A tryptophan on a loop is the landmark of this site on a bacterial YopX domain-containing protein, with a histidine, cysteines and other tryptophans making up much of the surrounding surface. The binder is a helical miniprotein of 79 residues. All structures and binding effects here are computed, and none has been tested experimentally.

Target sequence: MGKKWPTNENIHIGGIFKETFRDECGSSCAFYQVVGKRAKTLVELRPIRGEDFVDETCNLGLGQVLVRPLPGQFFEDAEIITVGVCTPSAIDGRNWLHGRGEDSWRCFSEMRDGEIAHLSGYDGFYAIDKLKKEGKLPS

Starting binder: SLRRAIYDMFTPEILRRVLDQSGMPPADAISFFVSVFLFENGTDAYDEDEVRRVVRALVDAYVEFRGNDRALVEYLRSQ

The landmark, target Trp105, meets binder Ile14 from helix 2 and Phe32, Phe33 and Val36 from helix 3. Helix 3 supplies most of the interface, with hydrogen bonds from Asp28, Ser35 and Glu40 among its hydrophobic contacts. Each design is made from, and compared with, the best so far, called the reference. Initially this is the starting binder, and mutations are always in the binder.

## Design 1: positions 33 and 40

With phenylalanine 33 to tyrosine and glutamate 40 to serine, binding is predicted to be looser than in the reference. There, Phe33 rests against target Trp105, while Glu40 hydrogen-bonds to target Ser104 and the backbone of Gly101. Serine may be too short to span that gap, but the variant cannot be placed reliably, and either mutation could be responsible.

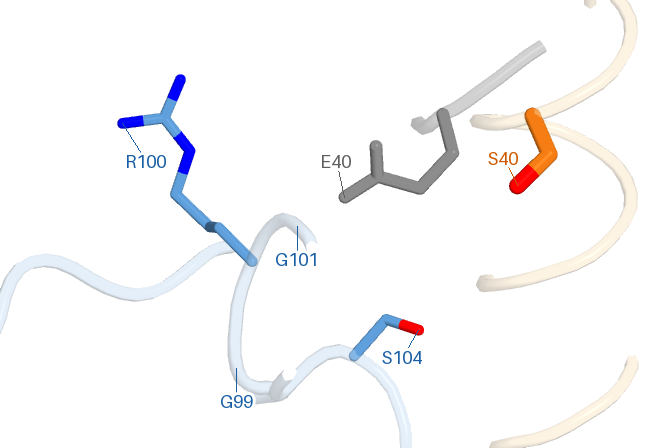
Glutamate 40 to serine near target Gly101 and Ser104, with the old side chain gray, the new one orange and target residues blue. Only one of the repeated predictions is pictured each time, with dashes for its possible hydrogen bonds; the text goes by what most predictions agree on, which may be fewer bonds.

## Design 2: positions 28 and 40

Owing to aspartate 28 to arginine and glutamate 40 to glutamine, the complex is predicted to weaken. Asp28 normally hydrogen-bonds to target Ser89, and a long, positive arginine is an unlikely substitute for a short acceptor. Glutamine keeps the reach of Glu40 without its charge. Both polar attachments may suffer, though the new contacts are uncertain.

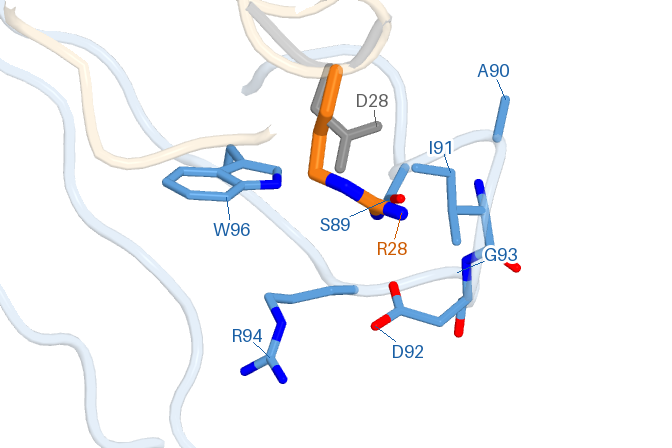
Aspartate 28 to arginine, laid onto the reference pose beside target Ser89, Ala90 and Ile91.

## Design 3: positions 21 and 24

One would expect the variant with glutamine 21 to tyrosine and methionine 24 to tryptophan to bind more weakly than the reference. Both positions lie in a binder loop, where Gln21 only grazes target Thr20, Phe21 and Arg22, and Met24 nestles against target Trp96 and Cys107. A rigid indole may not fit where flexible methionine does, but no dependable complex emerges to show this.

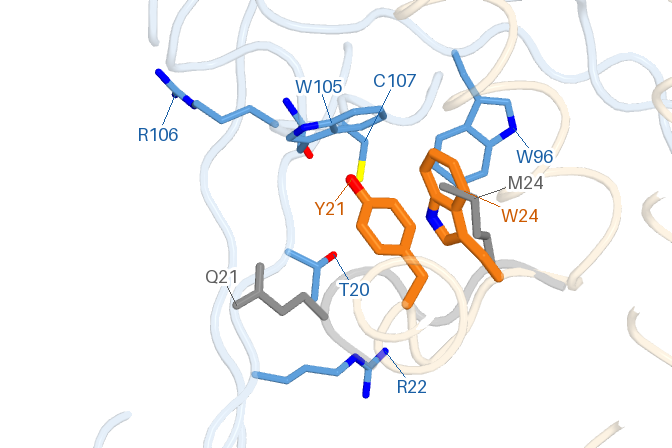
Methionine 24 to tryptophan and glutamine 21 to tyrosine, overlaid on the reference pose near target Thr20, Arg22, Trp96 and Cys107.

## Design 4: positions 28 and 36

The predicted outcome of aspartate 28 to asparagine and valine 36 to isoleucine is a loss of engagement. Val36 sits against target His98, Ser104 and Trp105, where an extra carbon could cause crowding. Asparagine removes the charge facing target Ser89. Both changes look conservative, yet together they leave the binder's placement unresolved.

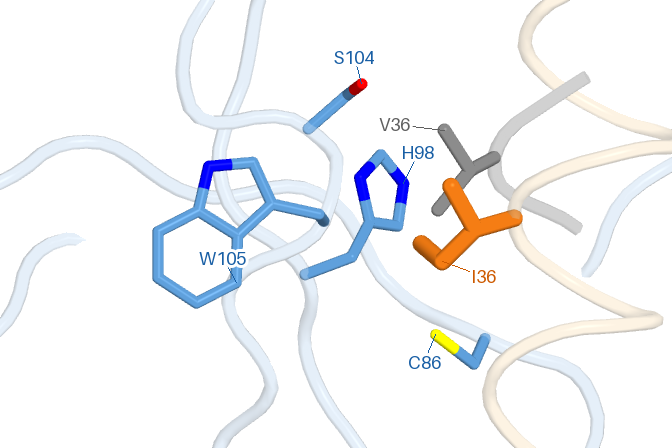
Valine 36 to isoleucine among target Cys86, His98, Ser104 and Trp105.

## Design 5: positions 21 and 28

Glutamine 21 to lysine with aspartate 28 to leucine gives a binder modelled as looser than the reference. Leucine branches like aspartate, but its side chain cannot hydrogen-bond to target Ser89. Lysine could also bring positive charge near target Arg22. Without a trustworthy pose, both explanations remain inferences.

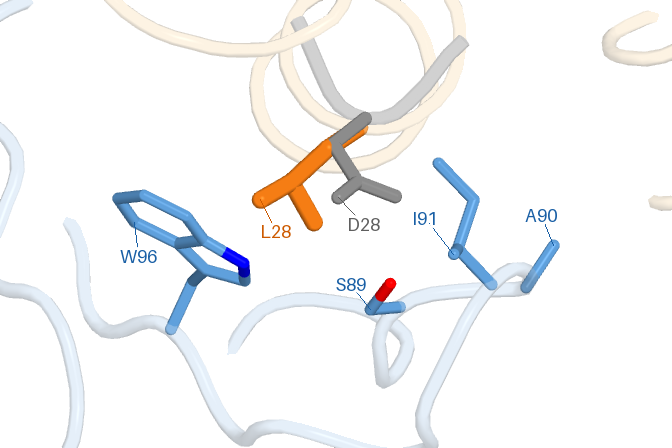
Aspartate 28 to leucine, superimposed on the reference pose by target Ser89, Ile91 and Trp96.

## Design 6: positions 21 and 22

After glutamine 21 to asparagine and serine 22 to glutamine, the complex is predicted to hold about as well as before. Position 21 stays marginal, while Gln22 improves on serine's glancing contact, hydrogen-bonding to the backbone of target Thr20 and leaning on Cys107. However, binder Met24 loses target Cys107, and binder Phe32 loses target Arg106. Gains and losses plausibly cancel, and the reference is unchanged.

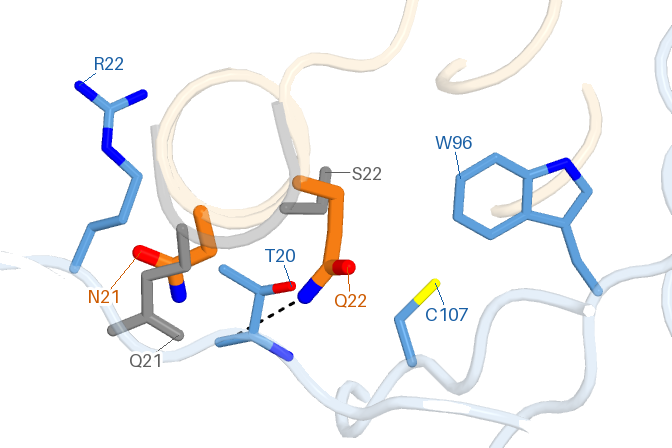
Serine 22 to glutamine and glutamine 21 to asparagine, with target Thr20, Arg22, Trp96 and Cys107.

## Design 7: positions 24 and 28

One would expect methionine 24 to arginine with aspartate 28 to threonine to weaken binding. Arginine puts a charge where methionine offers target Trp96 and Cys107 a nonpolar surface. Threonine can hydrogen-bond, but may not reach target Ser89 as aspartate does. The modelled arrangement is too uncertain to separate these possibilities.

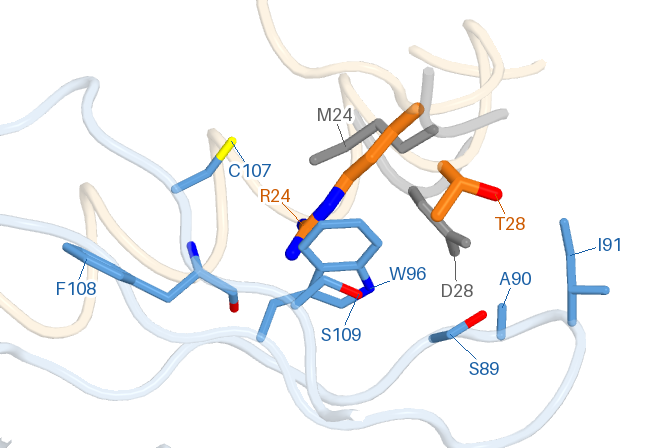
Methionine 24 to arginine and aspartate 28 to threonine, laid onto the reference pose near target Ser89, Trp96 and Cys107.

## Design 8: positions 14 and 22

For isoleucine 14 to serine and serine 22 to tyrosine, the computed outcome is poorer engagement. The first removes a hydrophobic partner of target Trp105, and the second adds a large ring where serine just brushes target Thr20, Arg22 and Cys107. No reliable pose results, so the loss cannot be assigned to either.

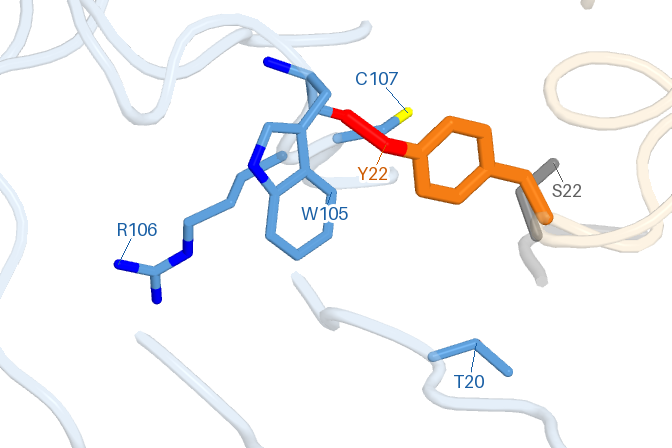
Serine 22 to tyrosine beside target Thr20, Trp105, Arg106 and Cys107.

## Design 9: positions 21 and 28

With glutamine 21 to serine and aspartate 28 to leucine, predicted binding is looser than in the reference. As in design 5, the binder's position is unclear. Leu28 now accompanies a loss with two quite different residues at 21, which suggests, without isolating it, that the hydrogen bond to target Ser89 matters.

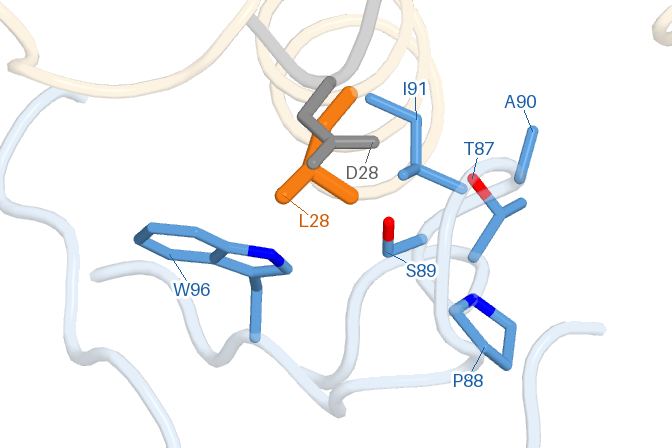
Aspartate 28 to leucine, overlaid on the reference pose along target Thr87 through Ile91.

## Design 10: positions 24 and 35

Owing to methionine 24 to glutamate and serine 35 to tyrosine, the modelled complex weakens. Ser35 lies against target Cys86 and hydrogen-bonds to the backbone of Thr87, a close approach that tyrosine may be too bulky to keep. Glutamate would be costly to bury against target Trp96. Neither idea can be checked, because the binder has no well-defined placement.

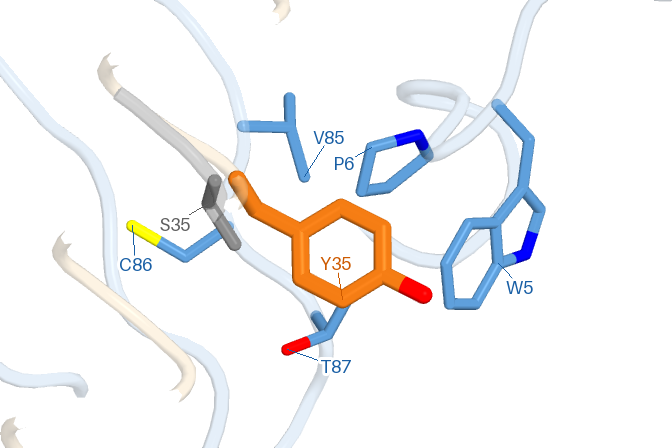
Serine 35 to tyrosine, superimposed on the reference pose near target Trp5, Cys86 and Thr87.

## Design 11: positions 28 and 44

One would expect the variant with aspartate 28 to glutamate and aspartate 44 to asparagine to bind less tightly. Asp44, in a binder loop, skims target Gly2, Lys3 and Lys4, so neutralizing it may reduce attraction to the lysines. Glu28 keeps its charge but may overshoot target Ser89. The variant's own contacts are undetermined.

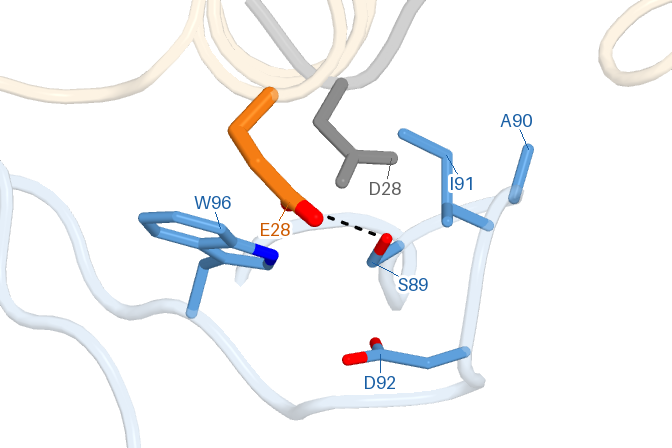
Aspartate 28 to glutamate beside target Ser89, Ala90, Ile91 and Asp92.

## Design 12: positions 21 and 32

The expected outcome of glutamine 21 to threonine and phenylalanine 32 to tyrosine is a loss of binding. Unlike peripheral Gln21, Phe32 is surrounded by target Cys86, His98, Trp105, Arg106 and Cys107. An added hydroxyl might find neither room nor a partner there, although there is no convincing pose to confirm it.

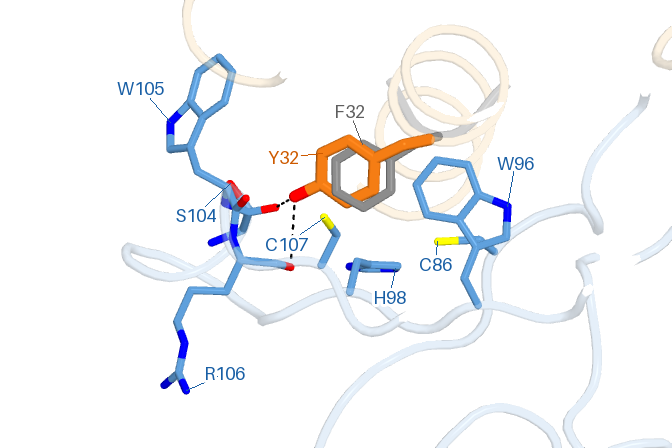
Phenylalanine 32 to tyrosine among target Cys86, His98, Trp105 and Cys107.

## Design 13: positions 24 and 32

Methionine 24 to alanine with phenylalanine 32 to methionine yields a binder predicted to be looser. Both original side chains cover target Cys107, so shortening one and removing the other's ring probably thins a shared hydrophobic patch. The new geometry is unsettled, and the starting binder remains the reference.

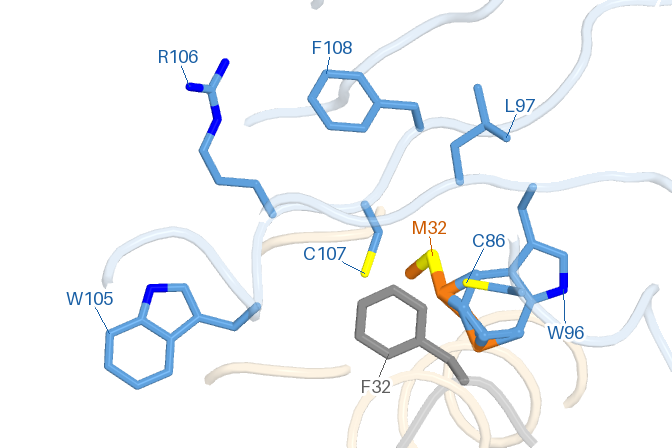
Phenylalanine 32 to methionine near target Cys86, Trp96, Trp105 and Cys107.

## Design 14: positions 14 and 35

Owing to isoleucine 14 to threonine and serine 35 to aspartate, the complex is predicted to strengthen greatly. Asp35 keeps serine's contacts with target Cys86 and the Thr87 backbone, and adds a hydrogen bond to the Thr87 side chain. A compact carboxylate is well suited to accepting from a backbone amide and a neighboring hydroxyl together.

Thr14 hardly reaches target Trp105, which also loses binder Phe32 and Phe33 and instead meets binder Arg17 and Val18. Phe32 gives up target Arg106, while the backbone of binder Gln21 gains a hydrogen bond to that of target Arg22. The benefit could come from Asp35, this rearrangement or both. Both mutations carry forward in the new reference.

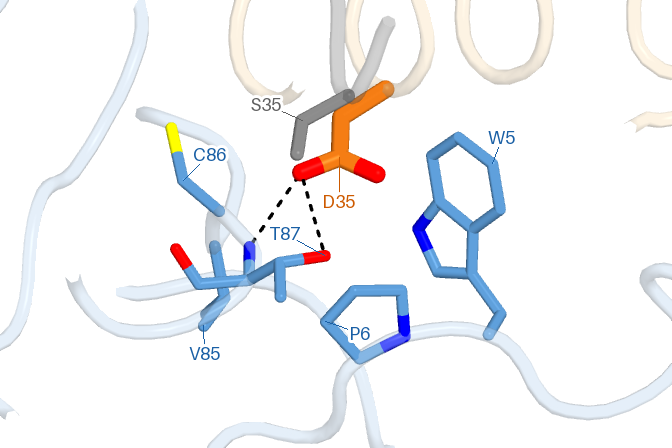
Serine 35 to aspartate beside target Trp5, Cys86 and Thr87.

## Design 15: positions 14 and 49

One would expect the variant with threonine 14 to serine and aspartate 49 to tyrosine to bind more tightly than the reference. Ser14 settles against target Trp105, which threonine only grazes, and binder Val36 regains contact with target Ser104. Perhaps the smaller residue allows a closer approach, though its presence in design 8 shows that it guarantees nothing. Position 49, in helix 4, has no consistent target contact before or after, so contacts do not explain any part it plays. This design becomes the reference.

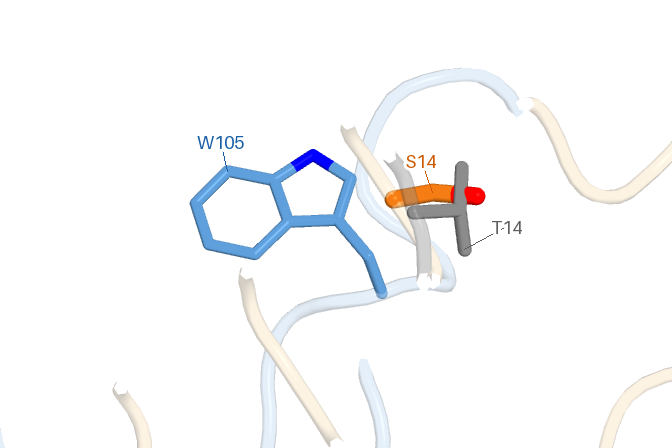
Threonine 14 to serine next to target Trp105.

## Design 16: positions 17 and 39

The predicted outcome of arginine 17 to tryptophan and phenylalanine 39 to glutamine is a large loss of engagement. Trp17 keeps the contact with target Trp105 and adds target Phe21. Phe39 lies against target Leu42, Gly84, His98 and Arg100. Of these, Gln39 retains only His98, to which it hydrogen-bonds, while also touching target Trp5 and bonding to the backbone of target Val85. The new polar contacts may fail to repay the lost aromatic packing, although Trp17 could share the blame.

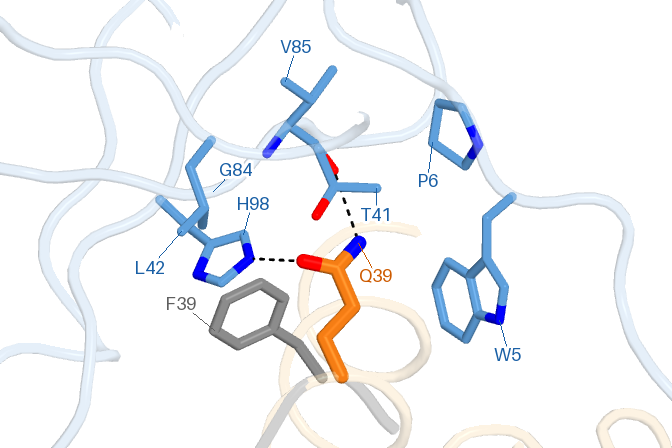
Phenylalanine 39 to glutamine among target Trp5, Leu42, Val85 and His98.

## Design 17: positions 39 and 48

With phenylalanine 39 to valine and glutamate 48 to lysine, binding is computed to be looser than in the reference. Val39 touches target Trp5 and His98 but misses Leu42, Gly84 and Arg100, suggesting that reach matters as well as hydrophobicity. Glu48 lies against target Lys3, whereas Lys48 makes no lasting contact, possibly through charge repulsion. Neither mutation is kept.

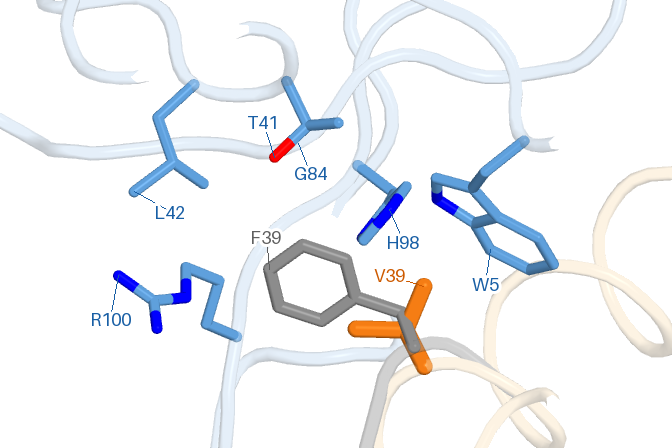
Phenylalanine 39 to valine near target Trp5, Leu42, His98 and Arg100.

## The final binder

Design 15 is the best overall, with a confidently modelled interface and far better predicted binding than the start. Its net mutations are isoleucine 14 to serine, serine 35 to aspartate and aspartate 49 to tyrosine.

Final sequence: SLRRAIYDMFTPESLRRVLDQSGMPPADAISFFVDVFLFENGTDAYDEYEVRRVVRALVDAYVEFRGNDRALVEYLRSQ

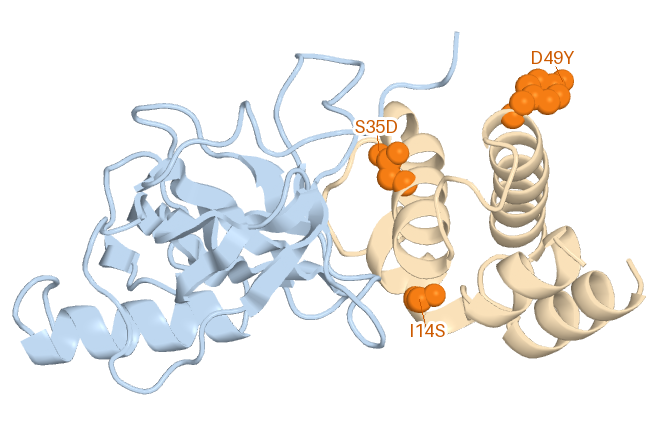
The whole final complex, with the target pale blue, the binder pale orange and side chains that differ from the start as orange spheres.

## What this target wants

The predictions favor a helix that combines hydrophobic packing with short acidic side chains. Binder Phe32 covers target Cys86, His98 and Cys107, Val36 meets target His98 and Ser104, and Phe39 extends to target Leu42 and Arg100. Among the binder's acids, Asp28 bonds to target Ser89 and the Ala90 backbone, and Asp35 bonds to target Thr87 and forms a salt bridge with Lys3 in the final model. The longer Glu40 reaches the backbone of target Gly101.

Around that helix, the favored binder offers flexible, nonpolar Met24 to target Trp96, a small residue at 14 alongside Arg17 and Val18 to target Trp105, and acidic Glu48 to target Lys3.

The predictions argue against replacing Asp28, Glu40 or the phenylalanines at 32 and 39, putting charge or a very different size at 24, and adding a bulky ring at 35. Because every design changes a pair of residues, each of these preferences is an inference.